# Design review: a nanobody against a Lokiarchaeota oxidase-domain protein

The surface covered by this nanobody combined hydrophobic side chains from strands and loops with charged and polar residues from neighbouring loops and helices. It belongs to a pyridoxamine 5'-phosphate oxidase N-terminal domain-containing protein from Candidatus Lokiarchaeota. All structures and binding effects described here were computed, not measured.

Target sequence: MKLEEVYEFMENLEIVSMATVEGNQPHVRIMALITHNNNYWCCTIASRPKMQQFKANDKFEFCSIIRKDESLGSIRACGKAKIIEDFEVKEELSKVIPFFSGYWEDYSDPKFGLILLDIDKIEVQSPYDKKFYTFKIK

Starting nanobody: QVQLQESGGGLVQAGGSLRLSCAASGSKGYVVLMGWYRQAPGKQRELVAVIRNRGSNYADSVKGRFTISRDNAKNTVYLQMDSLRPEDTAVYYCNAYILDDGLELYWGQGTQVTVSS

Here is the predicted structure of the unmutated complex.
């Protein structure tokens, strides 16, 4: 299984189960995964607990089921979350987040939390052969 | 309050076309997936087509004849039904998976499609 194939599956995820930590306690919830400019992002209302969790400990992991025809596999990606304050980046991302206008007036809304997912490692169970593959990105 | 409203159903001759639409209102969340299902009298509800932001899937019985599409600005999904057959006669329901705090499934009330021979 090649890394390019993994990125193709990643582009089709749309939502993922995202893990954060609060002290020693893991927390998990479903979040939208945004793919843009060869990067992966997520967003949230800035007052939500997950934002504070990212600020206090930037480690994340997300997972999802992947599918090829009738066969299933899985993806897990881990790394470090970077909170984005730059209004030029926030403006660009506000145009590609499909649900943006439901939550925020514009990119400068202080309630708009934007997070870049700096992925270190991807682990895949291939839906083609059911074997496990590890890709060290950094 | 999330509501899904179907429209565009009706009576059509075999070989004809119809376009169904379904608008989702009252939600601020991410509409992850929208779909069309149908139920003929005495039969179980069955999948017709689903659409995500990056792709769509169809039941085998409608491939090549039906096309699902969506307008994200209007939170509206469409089903273009061409080459209609009497077997396509059913109540057509739309649904949507919407992510806000959690992921929830919503159904419309349905619209009747009748294909006469």
């Amino acid at each position: 299984m090649k890394l390019e194939e993994v990125y193709e599956f990643m582009e089709n995820l749309e939502i993922v189960s995202m893990a954060t930590v609060e002290g020693n306690q893991p927390h998990v919830r479903i979040m939208a995964l945004i793919t843009h400019n060869n990067n992966y992002w997520c967003c949230t209302i800035a007052s939500r607990p997950k934002m504070q969790q990212f600020k206090a400990n930037d480690k994340f992991e997300f997972c999802s089921i992947i599918r090829k025809d009738e066969s299933l596999g899985s993806i897990r990606a881990c790394g470090k979350a970077k909170i984005i304050e730059d209004f030029e980046v926030k403006e660009e991302l506000s145009k590609v987040i499909p649900f943006f206008s439901g939550y925020w007036e514009d990119y400068s809304d202080p309630k708009f939390g934007l997070i870049l997912l700096d992925i270190d490692k991807i682990e895949v169970q291939s839906p083609y052969d059911k074997k496990f593959y590890t890709f060290k990105i950094k | 309050q999330v509501q899904l409203q179907e429209s565009g159903g009706g009576l059509v001759q075999a070989g004809g076309s119809l376009r169904l639409s379904c608008a989702a209102s009252g939600s601020k969340g991410y509409v992850v997936l929208m779909g069309w299902y149908r139920q003929a009298p005495g039969k179980q509800r069955e999948l017709v087509a689903v659409i995500r932001n990056r792709g769509s899937n169809y039941a085998d019985s409608v491939k090549g004849r039906f096309t699902i599409s969506r307008d994200n600005a209007k939170n509206t999904v469409y089903l273009q039904m061409d080459s209609l057959r009497p077997e396509d006669t059913a109540v057509y329901y739309c649904n949507a998976y919407i992510l806000d705090d959690g992921l929830e499934l919503y159904w419309g009330q349905g619209t009747q499609v009748t294909v006469s021979s």

Residues are numbered sequentially along each chain, without an antibody numbering scheme. In the starting model, CDR1 lay against target Ile15, Ala32, Pro98, Phe99 and Gly102. CDR2 met target Glu11, Asn12 and Glu14, while CDR3 reached target Ile30, Met31, Arg48 and Tyr103.

## 1. Y30H and V32S

Both substitutions were in CDR1, where Tyr30 rested on target Ile15, Ala32, Pro98 and Phe99, and Val32 touched Ile15. Under Y30H and V32S, the interface was predicted to become weaker, so the starting design was kept.

Binder His30 retained target Ile15 and Phe99 but lost Ala32 and Pro98, while Ser32 added a hydrogen bond to target Glu14. The smaller ring may have given up more than the serine gained, though the two effects were not separated.

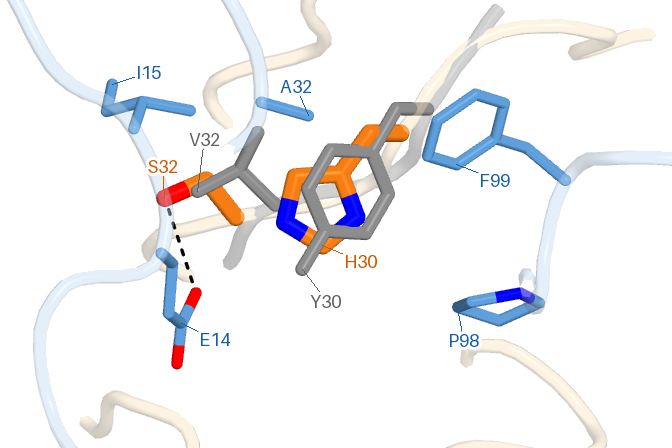
Y30H and V32S, with old side chains in gray, new ones in orange, and target Glu14, Ile15, Ala32, Pro98 and Phe99 in blue. In every panel, a dashed line is a polar contact in that particular model; the text counts only contacts that most of the models share.

## 2. G29I and Y30L

Binder Gly29 only grazed target Phe99 and Tyr103, next to the hydrophobic patch covered by binder Tyr30. With G29I and Y30L, the modelled binder held the target far less firmly than the starting design did.

No reliable pose emerged. A branched residue may not have fitted in place of glycine, or leucine may have replaced the aromatic ring poorly.

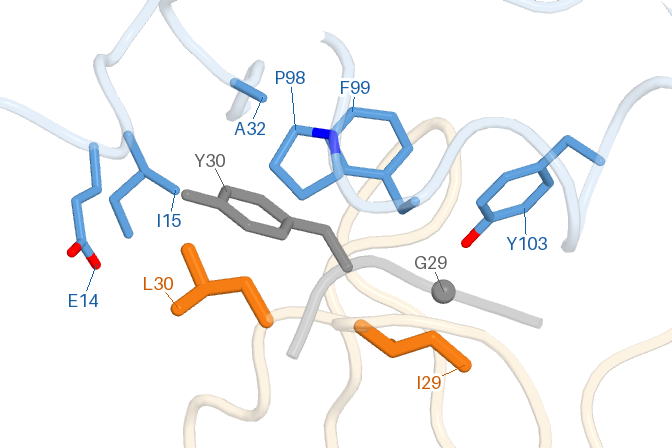
G29I and Y30L with target Glu14, Ile15, Ala32, Pro98, Phe99 and Tyr103.

## 3. N53L and L103I

Asn53 in CDR2 lay against target Glu14 and hydrogen-bonded to it through the backbone, while Leu103 in CDR3 touched target Ile30. The N53L and L103I form was predicted to grip the target far less tightly and was dropped.

The binder could not be placed with confidence. Leucine beside a carboxylate is a plausible cost, but the altered branching at binder position 103 could also have mattered.

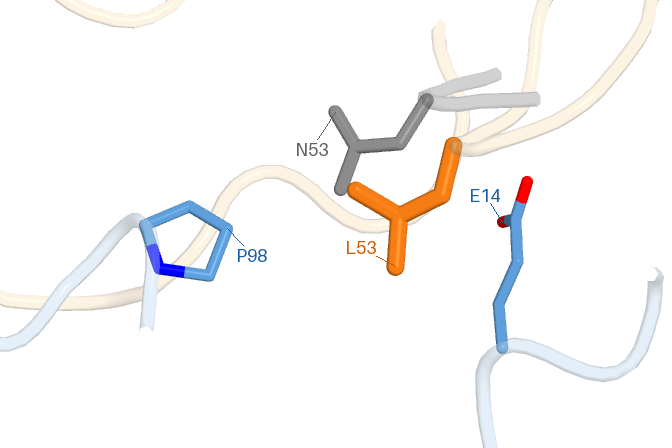
N53L with target Glu14 and Pro98.

## 4. K28R, V32S and N53H

Binder Lys28 touched target Gly102, Val32 touched target Ile15, and Asn53 met target Glu14. Under K28R, V32S and N53H, the computed interface became stronger, and this variant became the best design so far.

Arg28 reached target Tyr103 as well as Gly102, despite approaching the like-charged Arg48. Ser32 and His53 made side-chain hydrogen bonds to target Glu14, although binder Arg54 lost its backbone bond there. Binder Leu99 also gained contact with target Ile15. Better polar pairing around Glu14 and broader packing probably helped, but no substitution could be credited alone.

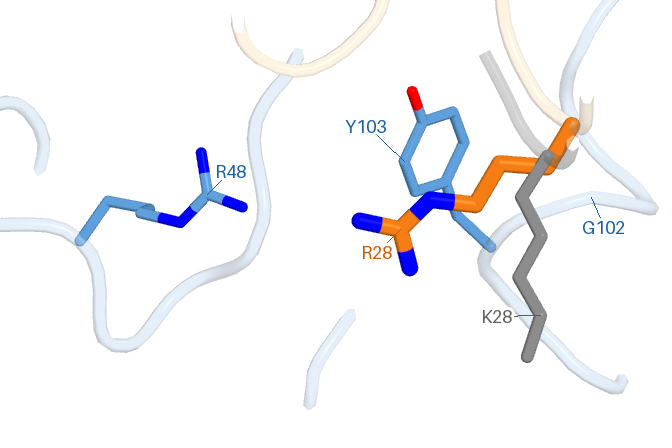
K28R with target Arg48, Gly102 and Tyr103.

## 5. G29R and S32D

In CDR1, Gly29 lay at the edge of target Phe99 and Tyr103, and the newly adopted Ser32 bonded to target Glu14 and touched Ile15. With G29R and S32D, the binder was predicted to hold the target far less firmly than the best design so far.

There was no dependable pose to inspect. Aspartate would be expected to repel target Glu14, and arginine may have crowded the loop where glycine had been.

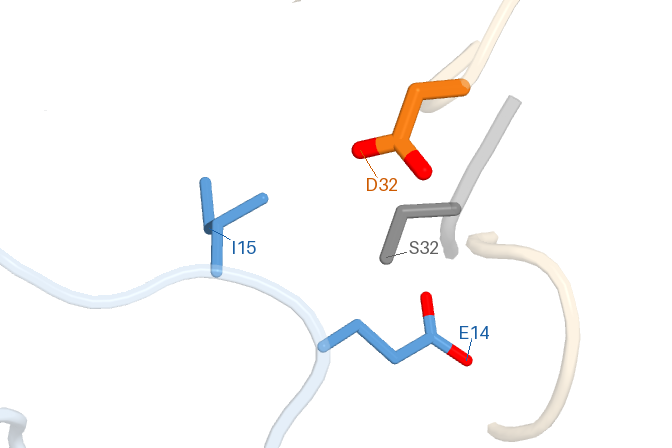
S32D with target Glu14 and Ile15.

## 6. Y30R, S32D and L99Y

Binder Tyr30 covered its hydrophobic patch and, like Ser32, met target Glu14. Leu99 in CDR3 sat on target Ile15, Ile30, Met31 and Ala32. The form carrying Y30R, S32D and L99Y gripped far less tightly in the prediction and was set aside.

Its placement was too uncertain to assign contacts. Charge on a hydrophobic surface, an acid beside target Glu14 and extra bulk in CDR3 were all possible causes.

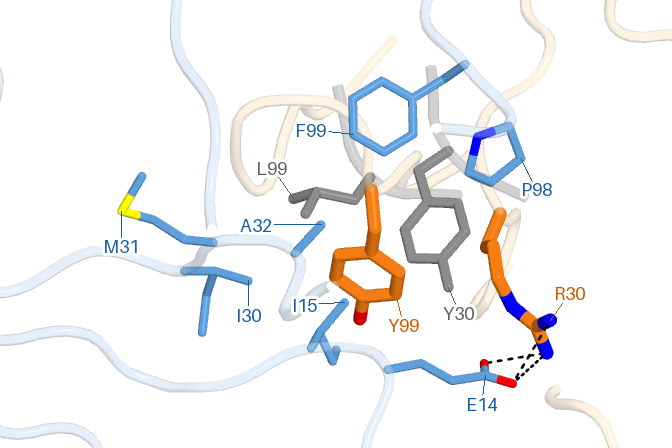
L99Y and Y30R with target residues including Ile15, Ile30, Met31, Ala32 and Phe99.

## 7. Y30L and H53N

Binder Tyr30 spanned target Glu14, Ile15, Ala32, Pro98 and Phe99, and the His53 side chain bonded to Glu14. Under Y30L and the reversion H53N, the predicted interface became weaker, leaving variant 4 as the best design so far.

The pose shifted, and Leu30 did not reach target Pro98. Asn53 bonded to the backbone of target Glu11 but lacked the side-chain bond to Glu14. Either loss could have contributed.

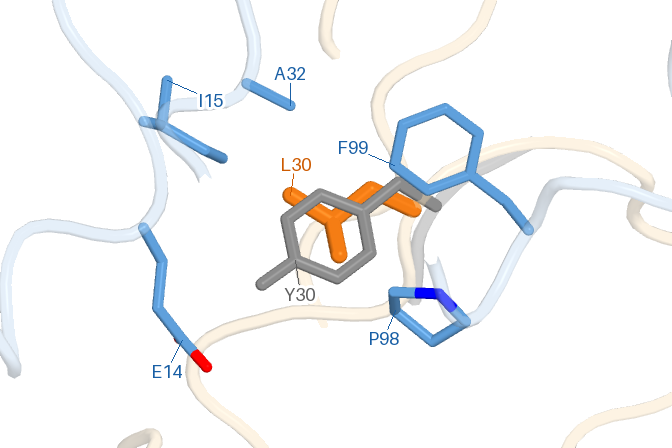
Y30L with target Glu14, Ile15, Ala32, Pro98 and Phe99.

## 8. D100P and D101S

In CDR3, Asp100 hydrogen-bonded to target Tyr103, and Asp101 formed a salt bridge with target Arg48. With D100P and D101S, the binder was computed to hold the target far less firmly, and neither substitution was kept.

No convincing pose was found. Removing both carboxylates probably cost the loop its polar anchors, and proline may also have distorted its backbone.

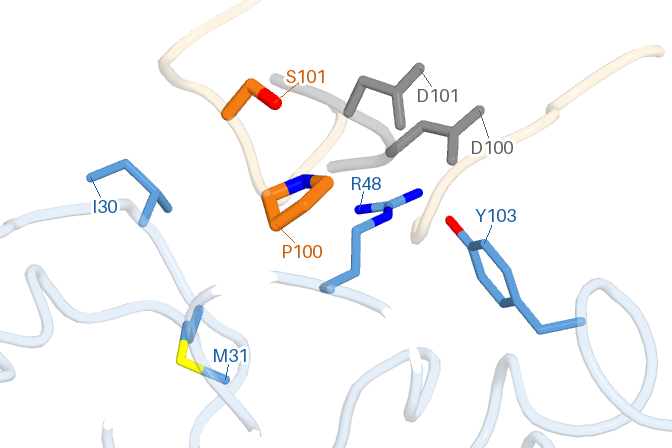
D100P and D101S laid onto the earlier design's pose, with target Ile30, Met31, Arg48 and Tyr103.

## 9. L33P and R52P

Leu33 in CDR1 only brushed target Glu14, while Arg52 in CDR2 rested against it. The L33P and R52P form was predicted to grip less tightly than variant 4.

The binder shifted. Its Gly29 gained a backbone bond to target Tyr103, but Tyr30 left target Glu14 and Ile15, and Arg28 left target Gly102. Proline restricts the backbone and lacks an amide hydrogen, so the cost may have come from reshaped loops.

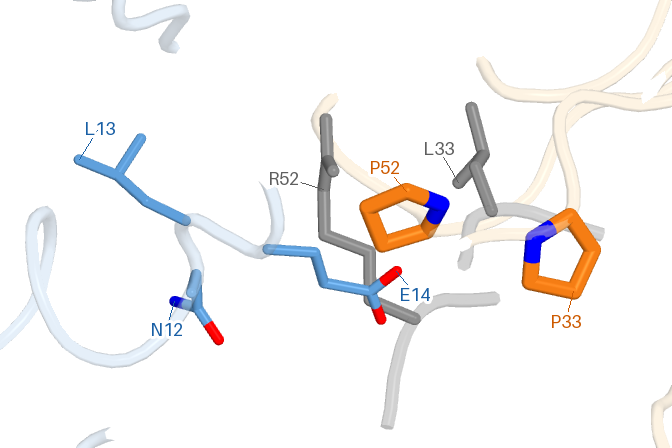
L33P and R52P with target Asn12, Leu13 and Glu14.

## 10. H53G and R54K

In CDR2, His53 bonded to target Glu14 through side chain and backbone, and Arg54 formed a salt bridge with target Glu11. Under H53G and R54K, the modelled interface became stronger, and both substitutions were carried forward.

Gly53 kept the backbone bond to Glu14, while Lys54 exchanged the salt bridge for a backbone bond to target Asn12. Binder Leu33 now bonded through its backbone to Glu14 and touched target Ile15, and Ser32 settled against Glu14. Removing the histidine ring may have let CDR1 approach more closely, although the lysine's share was unknown.

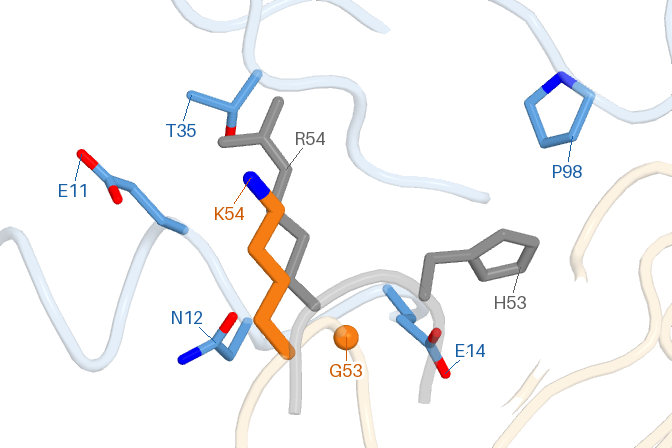
H53G and R54K with target residues including Glu11, Asn12 and Glu14.

## 11. G29Y and L33D

Binder Gly29 still made only glancing contact with target Phe99 and Tyr103, whereas Leu33 engaged target Glu14 and Ile15. With G29Y and L33D, the binder was predicted to hold the target far less firmly than variant 10.

The pose was unresolved. Another acid near target Glu14 was a likely liability. Each replacement of Gly29 had also accompanied a large loss, suggesting a need for glycine's small size or flexibility, though none was tested alone.

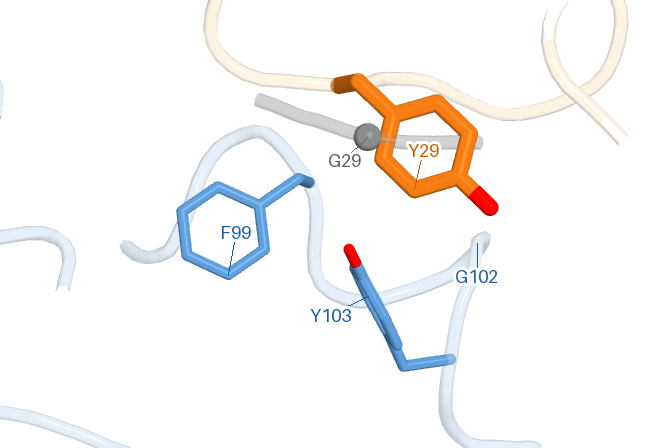
G29Y with target Phe99, Gly102 and Tyr103.

## 12. Y30H and D101E

Binder Tyr30 lay across target Glu14 and the hydrophobic patch, and Asp101 paired with target Arg48. The Y30H and D101E form was expected to grip about as tightly as variant 10, which remained the best design so far.

Glu101 preserved the salt bridge. His30 lost target Ile15 and Pro98 but bonded to Glu14, while binder Ser32 and Leu33 lost their bonds to that residue. Gains and losses may have roughly cancelled.

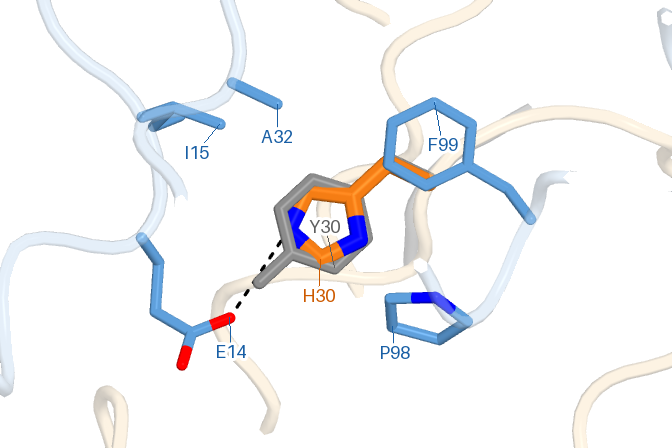
Y30H with target Glu14, Ile15, Ala32, Pro98 and Phe99.

## 13. L33A, N57E and D101E

Binder Leu33 met target Glu14 and Ile15, and Asp101 paired with target Arg48. Asn57 in CDR2 lay against target Arg67 and Asp69, bonding to the latter's backbone. Under L33A, N57E and D101E, the interface was predicted to weaken, and the variant was dropped.

Glu101 kept its salt bridge, but Ala33 and Glu57 scarcely reached the target. Binder Ser32 lost target Ile15, and Arg52 lost target Leu13. Trimming Leu33 may have loosened its neighbours, with the loss of the Asn57 bond a possible further cost.

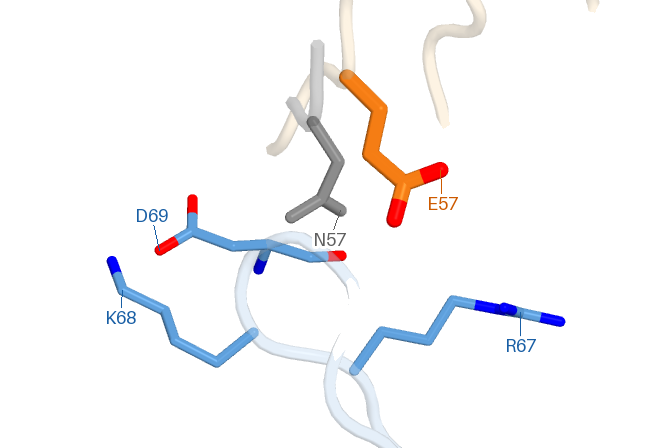
N57E with target Arg67, Lys68 and Asp69.

## 14. Y30H, G55I and N57E

Gly55 in CDR2 made only faint contact with target Asn12. Binder Tyr30 covered the hydrophobic patch, and Asn57 met target Arg67 and Asp69. With Y30H, G55I and N57E, the modelled binder held the target about as firmly as variant 10, which was retained.

Ile55 lay on target Phe9 and Asn12, and Glu57 this time formed a salt bridge with Arg67. His30 again covered less of the patch and bonded to target Glu14 as binder Ser32 and Leu33 let go of it. Gains in CDR2 may have offset losses in CDR1.

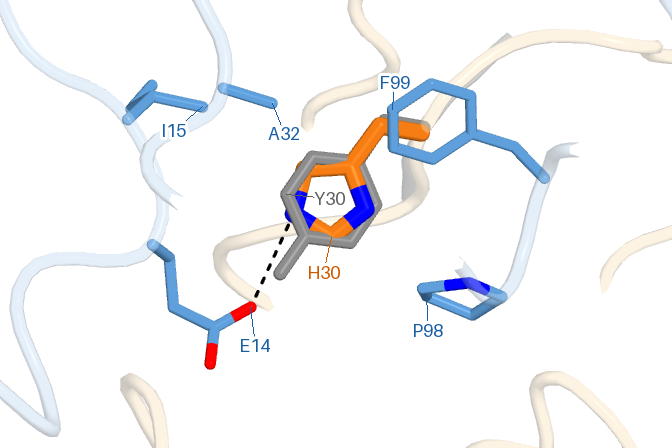
Y30H beside target Glu14, Ile15, Ala32, Pro98 and Phe99.

## 15. L33F, R52K and A59V

Binder Arg52 hydrogen-bonded to target Ser64 and to the backbones of Leu13, Ile15 and Ile65. Binder Leu33 engaged target Glu14 and Ile15, and Ala59 in CDR2 skimmed target Glu70. The L33F, R52K and A59V form was computed to grip less tightly and was not kept.

Lys52 touched target Asn12 and Glu14 without those hydrogen bonds, and neither Phe33 nor Val59 held a steady contact. Lysine's amine probably could not replace the broad guanidinium group, and phenylalanine may have been too bulky.

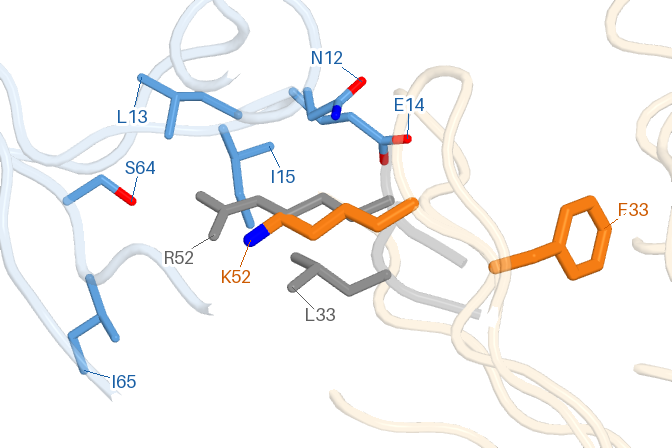
R52K and L33F with target Asn12, Leu13, Glu14, Ile15, Ser64 and Ile65.

## 16. G55I and D101E

Binder Gly55 hardly reached target Asn12, and Asp101 paired with target Arg48. Under G55I and D101E, the predicted interface became stronger than that of variant 10, and both substitutions were adopted.

Ile55 lay against target Phe9 and Asn12, and binder Lys63 gained contact with target Asp69. Glu101 kept the salt bridge, while binder Arg28 no longer sat close to Arg48. Added hydrophobic contact and reduced repulsion may both have helped.

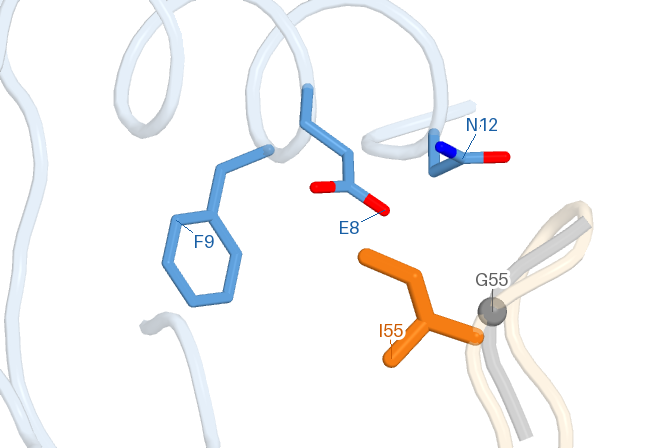
G55I with target Glu8, Phe9 and Asn12.

## The resulting design

Variant 16 was the best overall, differing from the start by K28R, V32S, N53G, R54K, G55I and D101E. Its interface was modelled with confidence, and its predicted binding was far better than that of the starting design.

Final nanobody: QVQLQESGGGLVQAGGSLRLSCAASGSRGYVSLMGWYRQAPGKQRELVAVIRGKISNYADSVKGRFTISRDNAKNTVYLQMDSLRPEDTAVYYCNAYILDEGLELYWGQGTQVTVSS

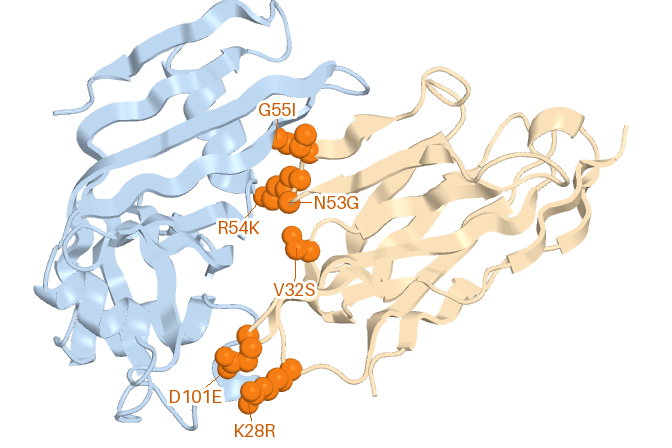
The final complex, with the target in pale blue, the binder in pale orange and side chains that differ from the start as orange spheres.

## What this target wants from a binder

The predictions favored a binder that surrounded target Glu14 with hydrogen bonds while covering Ile15 and the adjoining hydrophobic patch. In CDR1, this meant tyrosine at position 30, a small polar serine at 32 and leucine at 33, alongside Arg28 and Gly29. In CDR2, it meant Arg52 to bond with the target backbone, Gly53 and Lys54 to bond through their own backbones, and a hydrophobic Ile55 against target Phe9. Binder Asn57 extended the interface to target Asp69, and framework Arg70 paired with Glu14.

In CDR3, the favored designs kept leucines at 99 and 103 over target Ile15 and Ile30, Asp100 against target Tyr103, and an acid at 101 opposite target Arg48. Either aspartate or glutamate made that salt bridge.

Because substitutions always came in groups, preferences at single positions remained inferences. With that limit, the predictions argued against bulk at binder position 29, replacing Tyr30 or Leu33, acids at 32 or 33, lysine at 52, prolines at 33, 52 or 100, and removing the acidic pair at 100 and 101.